Engineer: The surface this nanobody covers on mouse interleukin-2 spans helices and neighbouring loops, mixing charged and aromatic side chains.

The target is: APTSSSTSSSTAEAQQQQQQQQQQQQHLEQLLMDLQELLSRMENYRNLKLPRMLTFKFYLPKQATELKDLQCLEDELGPLRHVLDLTQSKSFQLEDAENFISNIRVTVVKLKGSDNTFECQFDDESATVVDFLRRWIAFCQSIISTSPQ

The starting binder is: DVQLVESGGGLVQAGGSLRLSCAASGFTFSDDYMYWGRQAPGKGREWVSGISATGSRKAYASSVKGRFTISRDNAKNTLYLQMNNLKPEDTALYYCAKRTFGAASIDEISPDSYWGQGTQVTVSS

Predicted starting complex, target first:
């Protein structure tokens, strides 16, 4: 019957779309957790290697309200990696820093999509690593709070 | 083992074009902002152009804006500078650069950056 066939096709499409939305939500929550972990580590290391840490500056987008704006975060993952390399100690190994940044990069790429014409509109003023992390944490929280569920 | 190898320079008539390339190795190219600088005879090095790690932002010195285009191919670890409508004052040794530490500014090259050996561009009138 056409009704049962249409219903089956619509139900399968709805389940697949719900699974994709659930995966996106999981990736956002993972990104949030990773950024919060990095922020906690940066706040604990604030007083250790001050001269080198103070020379790193980060750029923030003028506006970040959509997942495609994560392109602007991706552009700064290299600088973030460099800061983490400088904080190496017994409590934060190089392999751990590479894992954190690699995981964040994968998650950001999955979330931002493939718009290769996107151009980030960065603010003119630079930020500290702490303000940088706080801004992207707030971004993740905002997107999560407005998602269906 | 950071290595930056420039190529594509040469002698060209005013109004002509050249495309410079910079082959990069020894680091994760896609993580870093990249830059072009130049040094004219008897002058210090000057910043020409910068590009963000993904290529999503580009910046140019006012003297070259509208004539030069910076680009990168992260799959080939290569940085490019397309130079159009060349003028005699563009004559210089052109270098690519990557930062090490310090400011992450797109519109300057920090003093402790890694630099290539350069490729000569000579524009005749």
């Amino acid at each position: 019957a056409p009704t049962s066939s249409s219903t089956s096709s619509s139900t399968a499409e709805a389940q697949q779309q719900q699974q994709q939305q659930q995966q996106q939500q999981q990736h956002l929550e993972q990104l949030l957790m990773d950024l919060q972990e990095l922020l906690s580590r940066m706040e604990n290391y604030r007083n250790l290697k001050l001269p080198r840490m103070l020379t790193f500056k980060f750029y923030l987008p003028k506006q970040a309200t959509e997942l495609k704006d994560l392109q602007c975060l991706e552009d700064e993952l290299g600088p973030l990696r460099h800061v983490l390399d400088l904080t190496q100690s017994k409590s934060f190994q190089l392999e751990d820093a590479e894992n954190f940044i690699s995981n964040i990069r994968v998650t950001v790429v999955k979330l931002k999509g493939s718009d290769n014409t996107f151009e980030c509109q960065f603010d003119d003023e630079s930020a500290t690593v702490v303000d940088f992390l706080r801004r992207w944490i707030a971004f993740c929280q905002s997107i999560i709070s407005t998602s269906p569920q | 083992d950071v290595q930056l190898v420039e190529s594509g320079g040469g002698l060209v008539q005013a109004g002509g074009s050249l495309r410079l390339s910079c082959a990069a190795s020894g680091f994760t190219f896609s993580d870093d902002y990249m830059y072009w600088g130049r040094q004219a005879p008897g002058k210090g090095r000057e910043w020409v152009s910068g590009i963000s790690a993904t290529g999503s932002r580009k910046a140019y010195a006012s003297s070259v804006k509208g004539r030069f285009t910076i680009s990168r191919d992260n799959a080939k670890n290569t940085l490019y500078l397309q130079m159009n409508n060349l003028k005699p004052e563009d004559t210089a040794l052109y270098y690519c650069a990557k930062r090490t530490f310090g400011a992450a500014s797109i519109d300057e090259i920090s003093p402790d950056s890694y630099w290539g050996q350069g490729t000569q561009v000579t524009v005749s009138s």

How should I read the trials?

Analyst: Every structure and outcome here is a model's prediction, with no experimental confirmation. Swaps are made in the binder and judged against the parent sequence, the best design so far. Numbering is sequential along each chain, without an antibody scheme.

Engineer: What does Ala53 to Pro do in CDR2?

Analyst: It ranks better and becomes the parent sequence. Both residues rest against target Asp75, while binder Ile106 gains a backbone hydrogen bond to target Tyr59. Proline restricts the backbone, so it may steady the loop.

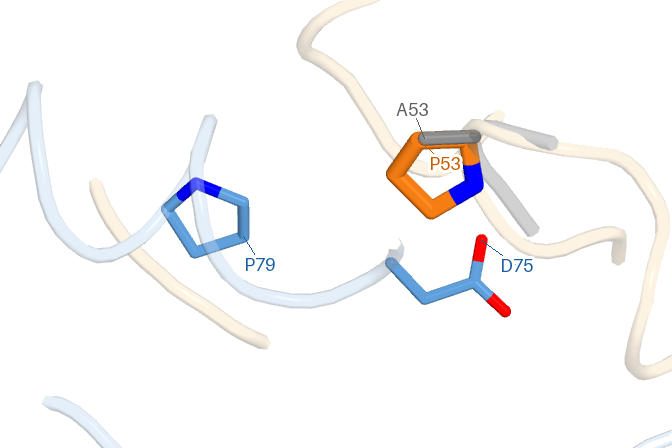
Ala53 to Pro beside target Asp75 and Pro79, with the old side chain gray, the new one orange and target residues blue. Dashes in these pictures mark polar contacts in a single prediction; a bond that most other predictions lack is treated as absent in the text.

Engineer: How about Arg57 to Met in CDR2, with Phe101 to Tyr, Ala103 to Asp and Asp107 to Gly in CDR3?

Analyst: The predicted effect is slightly positive, and all four carry forward. Met57 lies against target Phe122, as arginine does. Tyr101 keeps target Phe56 and Leu86 but trades Arg52 for His82. Position 103 still grazes target Lys57, and 107 has no lasting contact. Binder Arg99 gains a hydrogen bond to that lysine's backbone. No single swap can take the credit.

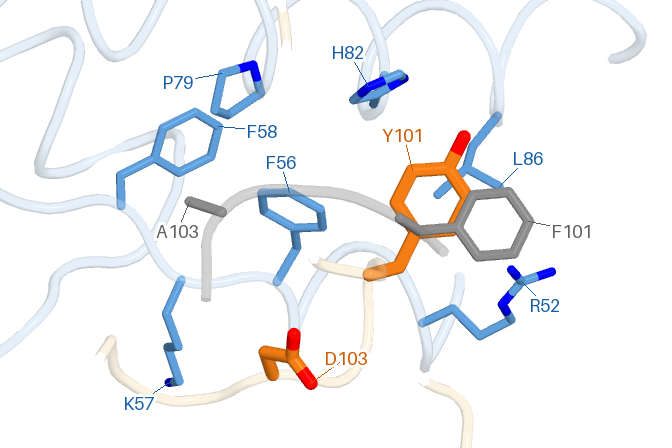
Phe101 to Tyr and Ala103 to Asp, with target Arg52, Phe56, Lys57, His82 and Leu86.

Engineer: And Asp103 to Pro with Ile106 to Leu?

Analyst: The ranking is about level, so the parent sequence stays. Leucine, similarly hydrophobic, preserves isoleucine's packing and backbone hydrogen bond with target Tyr59. Pro103 reaches target Thr55, but binder Arg99 loses its hydrogen bond, so gains and losses may cancel.

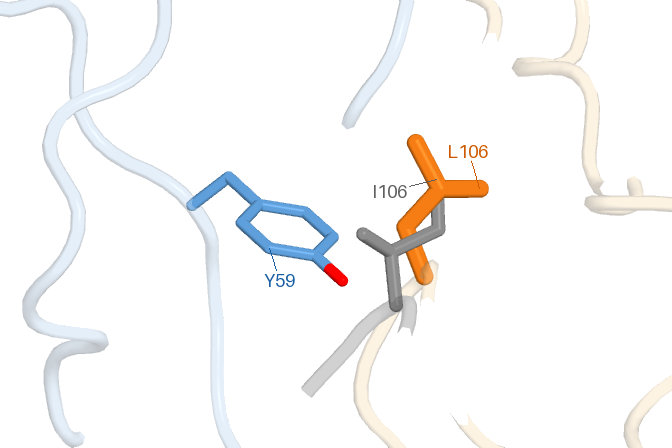
Ile106 to Leu beside target Tyr59.

Engineer: What comes of Tyr33 to Leu in CDR1, together with Ser52 to His, Met57 to Tyr and Ala104 to Glu?

Analyst: That design is far less likely to bind, by the model, and is dropped. It has no reliable placement on the target. In the parent sequence, Tyr33 and Ser52 hydrogen-bond to target Glu76 and Asp75, respectively. Removing hydroxyls that suit those acids could be costly, though the other swaps may contribute.

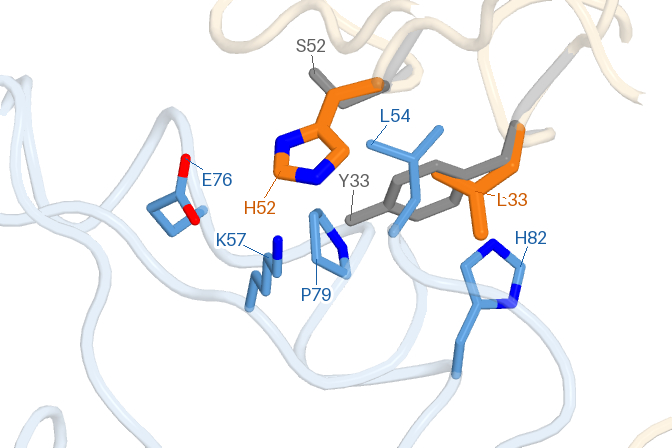
Tyr33 to Leu and Ser52 to His, with the old binder overlaid on the new pose near target Lys57, Glu76, Pro79 and His82.

Engineer: What about Ser105 to Gly in CDR3?

Analyst: It ranks worse and is not kept. Serine only brushes target Tyr59, and glycine brushes both that residue and Lys57. The contacts do not explain the drop.

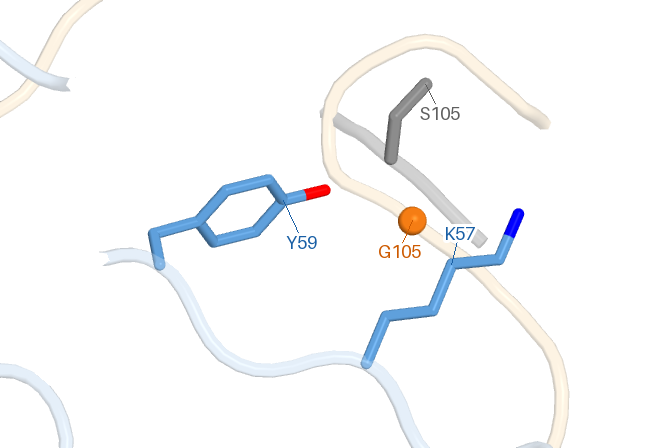
Ser105 to Gly near target Lys57 and Tyr59.

Engineer: How does the reversal Met57 to Arg fare?

Analyst: The predicted effect is neutral, so methionine stays. Beyond the shared contact with target Phe122, arginine forms a salt bridge with target Glu76 and hydrogen bonds to the target backbone at Tyr59 and Cys72. However, the binder shifts, and its Tyr101 and Ile106 lose packing against target Leu86 and Tyr59, possibly offsetting those bonds.

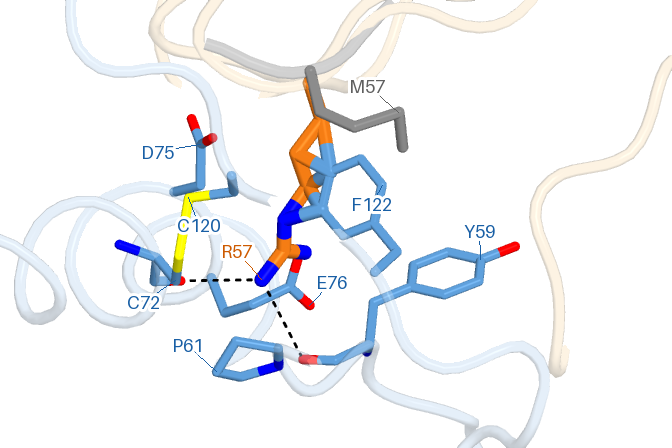
Met57 to Arg among target Tyr59, Cys72, Glu76, Cys120 and Phe122.

Engineer: What happens with Arg99 to Asp and Ala104 to Ile?

Analyst: The pair ranks worse and is set aside. Asp99 loses arginine's hydrogen bond to the target Lys57 backbone, being shorter and unable to donate one. Ile104 loses alanine's backbone bond to target Ser126 and only skims target Tyr59. Binder Tyr33 and Ile106 also stop packing against that tyrosine. Either swap could be responsible.

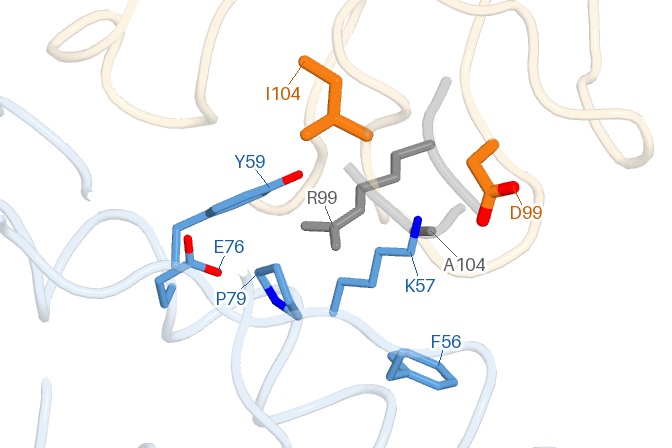
Arg99 to Asp and Ala104 to Ile, with target Phe56, Lys57, Tyr59, Glu76 and Pro79.

Engineer: Suppose a trial combines Pro53 to Ala, Met57 to Arg, Asp103 to Ala and Ser110 to Gly?

Analyst: The predicted effect is strongly negative, and the parent sequence stands. Ala53 hardly reaches target Asp75, and binder Tyr33 loses its packing against target Tyr59, Glu76 and Pro79. Arg57 retains target Phe122, Ala103 meets target Pro79, and 110 still has no stable contact. Losing Pro53 plausibly contributes, given its earlier benefit.

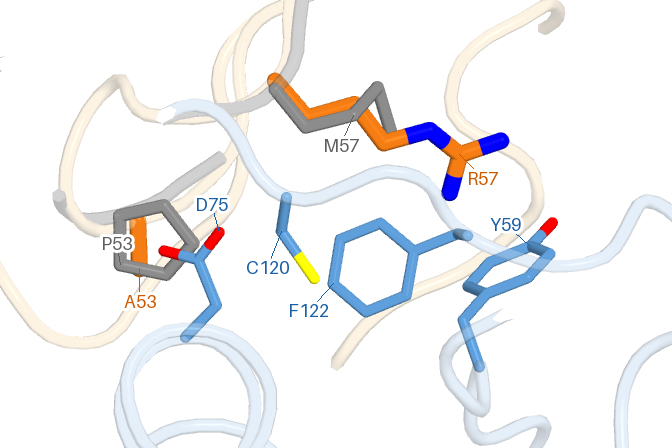
Met57 to Arg and Pro53 to Ala, with target Tyr59, Asp75, Cys120 and Phe122.

Engineer: And Met57 to Arg alongside Arg99 to Gly, Asp103 to Gly and Gly107 to Arg?

Analyst: It probably ranks worse, so nothing carries forward. Arg57 forms salt bridges with target Asp75 and Glu76, and Arg107 adds one with target Asp124. Neither new glycine holds a contact, so binder position 99 loses its backbone partner. The glycines may loosen CDR3 enough to outweigh the added charge pairs.

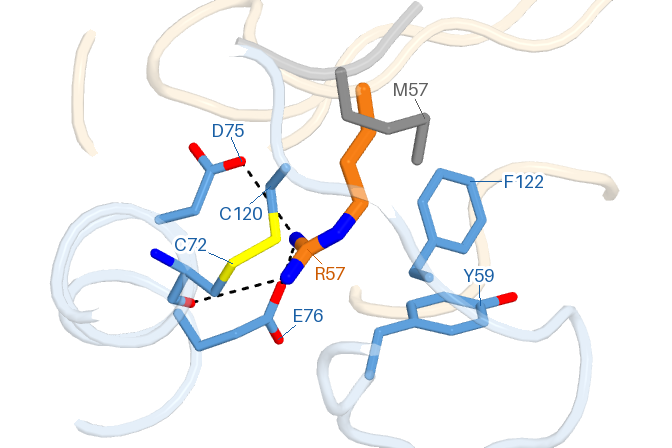
Met57 to Arg with target Cys72, Asp75, Glu76, Cys120 and Phe122.

Engineer: What does Ser56 to Val do in CDR2?

Analyst: The ranking hardly moves, and serine stays. Valine cannot make serine's side-chain hydrogen bond to target Asp75, but nestles against target Asp75 and Cys120, keeping the backbone bond to the latter. It looks like an even exchange of polar bonding for packing.

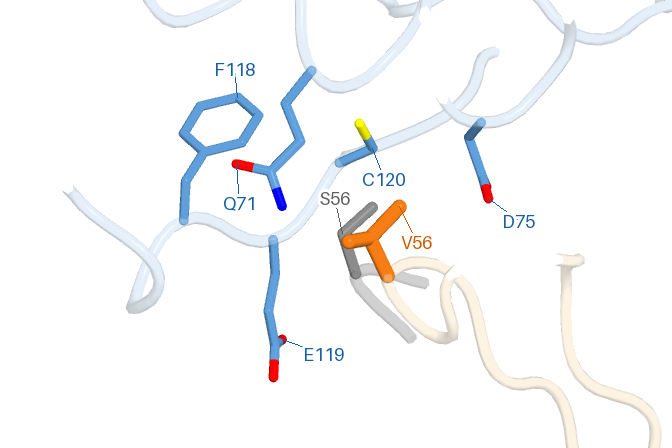
Ser56 to Val near target Gln71, Asp75, Phe118 and Cys120.

Engineer: How about Pro53 to Trp?

Analyst: By the model, it is far less likely to bind, so proline remains. No dependable binding arrangement emerges. Proline sits directly against target Asp75, and the bulky indole probably cannot fit there.

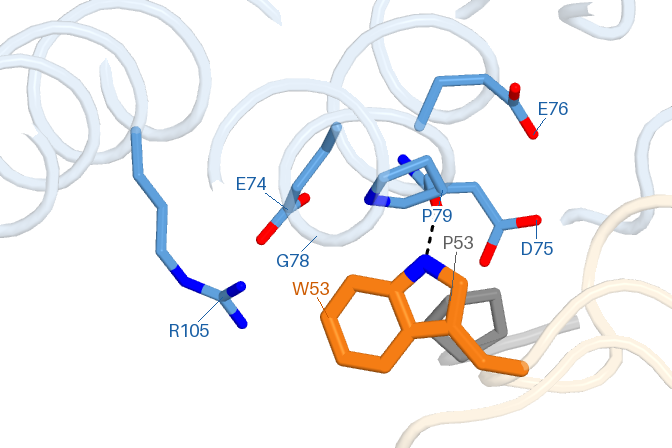
Pro53 to Trp with target Glu74, Asp75, Gly78 and Pro79.

Engineer: What follows from Met57 to Arg, Arg99 to Asp, Asp103 to Pro and Asp112 to Tyr?

Analyst: It roughly ties with the parent sequence, which stays. Asp99 again lacks a steady contact, but Pro103 settles against target Lys57, Tyr59 and Pro79. Arg57 adds target Tyr59, and Tyr112 newly reaches target Thr55. This packing may compensate, suggesting that binder Arg99 is replaceable in some settings.

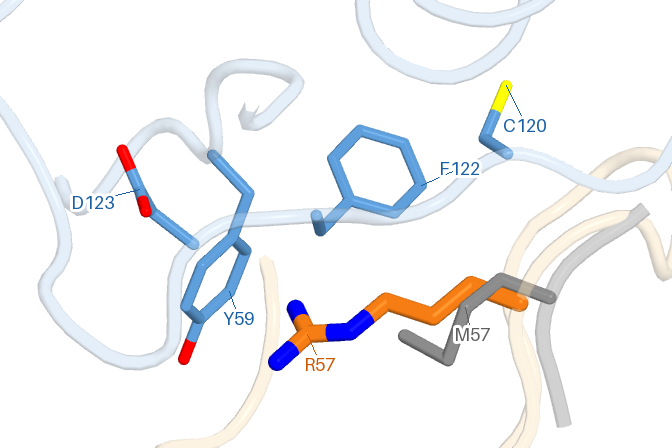
Met57 to Arg beside target Tyr59, Cys120, Phe122 and Asp123.

Engineer: What about Ser56 to Val together with Ser105 to Gly?

Analyst: The pair ranks far better and becomes the parent sequence. Val56 gives up target Gln71 and the hydrogen bond to Asp75, instead packing against target Asp75, Phe118 and Cys120 with its backbone bond intact. Gly105 only brushes the target. Binder Pro53, Met57 and Tyr101 gain packing against target Pro79, Tyr59 and Arg52, respectively.

Alone, valine is neutral and glycine unfavorable, so the benefit depends on both. Perhaps glycine lets CDR3 adjust so that valine can reach the hydrophobic ring of target Phe118.

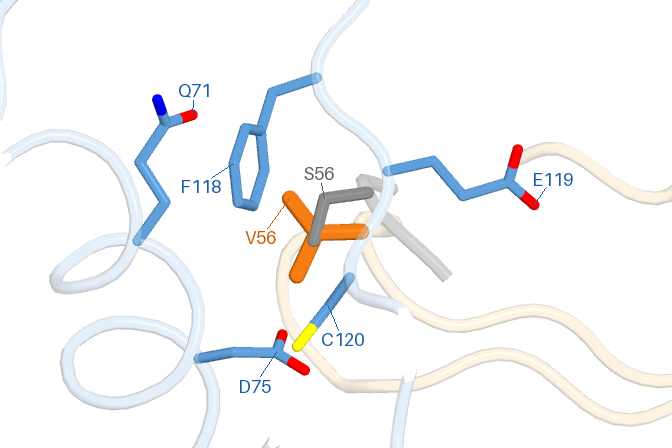
Ser56 to Val with target Gln71, Asp75, Phe118 and Cys120.

Engineer: And Val56 to Ser, Asp103 to Ala, Gly105 to Ser and Ser113 to Ala?

Analyst: The predicted effect is large and negative, so none is kept. Ser56 recovers its hydrogen bond to target Asp75 but loses packing against target Phe118 and Cys120. Binder positions 102 and 103 lose their backbone bonds to target Lys57, Ser105 gains one to target Tyr59, and 113 still has no firm contact. Undoing the valine and glycine pair is a likely cause, though it is not isolated.

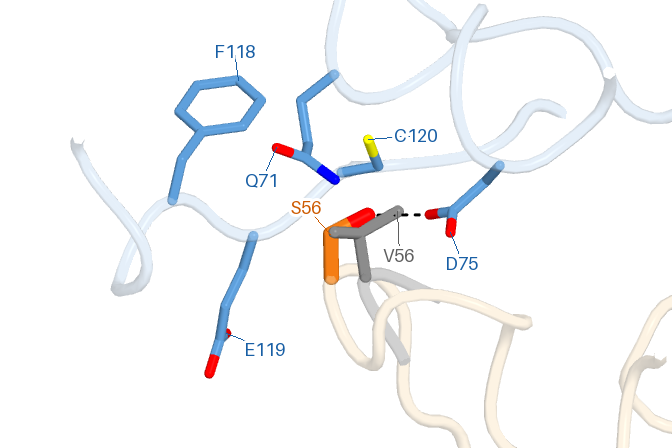
Val56 to Ser with target Gln71, Asp75, Phe118 and Cys120.

Engineer: Which design ranks best overall?

Analyst: The one carrying Pro53, Val56, Met57, Tyr101, Asp103, Gly105 and Gly107. It ranks far better than the start, with a confidently predicted interface.

Its sequence is: DVQLVESGGGLVQAGGSLRLSCAASGFTFSDDYMYWGRQAPGKGREWVSGISPTGVMKAYASSVKGRFTISRDNAKNTLYLQMNNLKPEDTALYYCAKRTYGDAGIGEISPDSYWGQGTQVTVSS

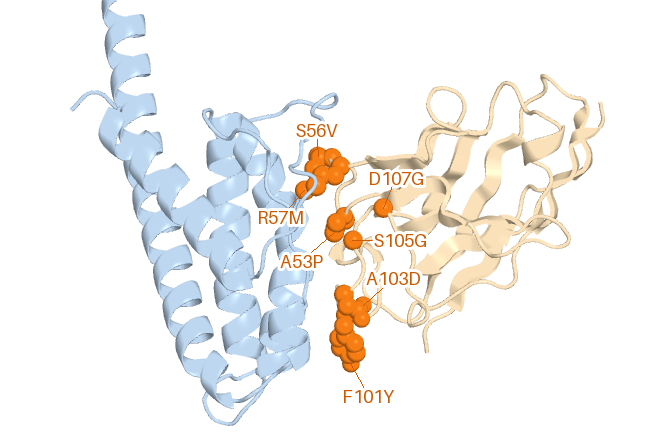
The whole final complex, with the target pale blue, the binder pale orange and side chains that differ from the start as orange spheres.

Engineer: So what does this target want from a binder?

Analyst: The predictions favor hydroxyls facing its helical acids: binder Ser52 and Thr54 at target Asp75, and binder Tyr33 at target Glu76. Nearby, binder Asp31 and Asp32 pair with target Arg81 and His82. In CDR2, they favor compact proline at 53 and hydrophobic valine at 56, the latter together with glycine at 105. A long side chain at 57 covers target Phe122, with methionine and arginine ranking alike when compared directly. CDR3 holds target Lys57 and Tyr59 through hydrogen bonds involving the backbone, supported by hydrophobic Ile106 and a salt bridge from Glu108 in the binder.

The predictions argue against tryptophan at 53, against Gly105 without Val56 and, less certainly, against removing the hydroxyls at 33 and 52. Extra salt bridges alone are no reason to expect tighter binding.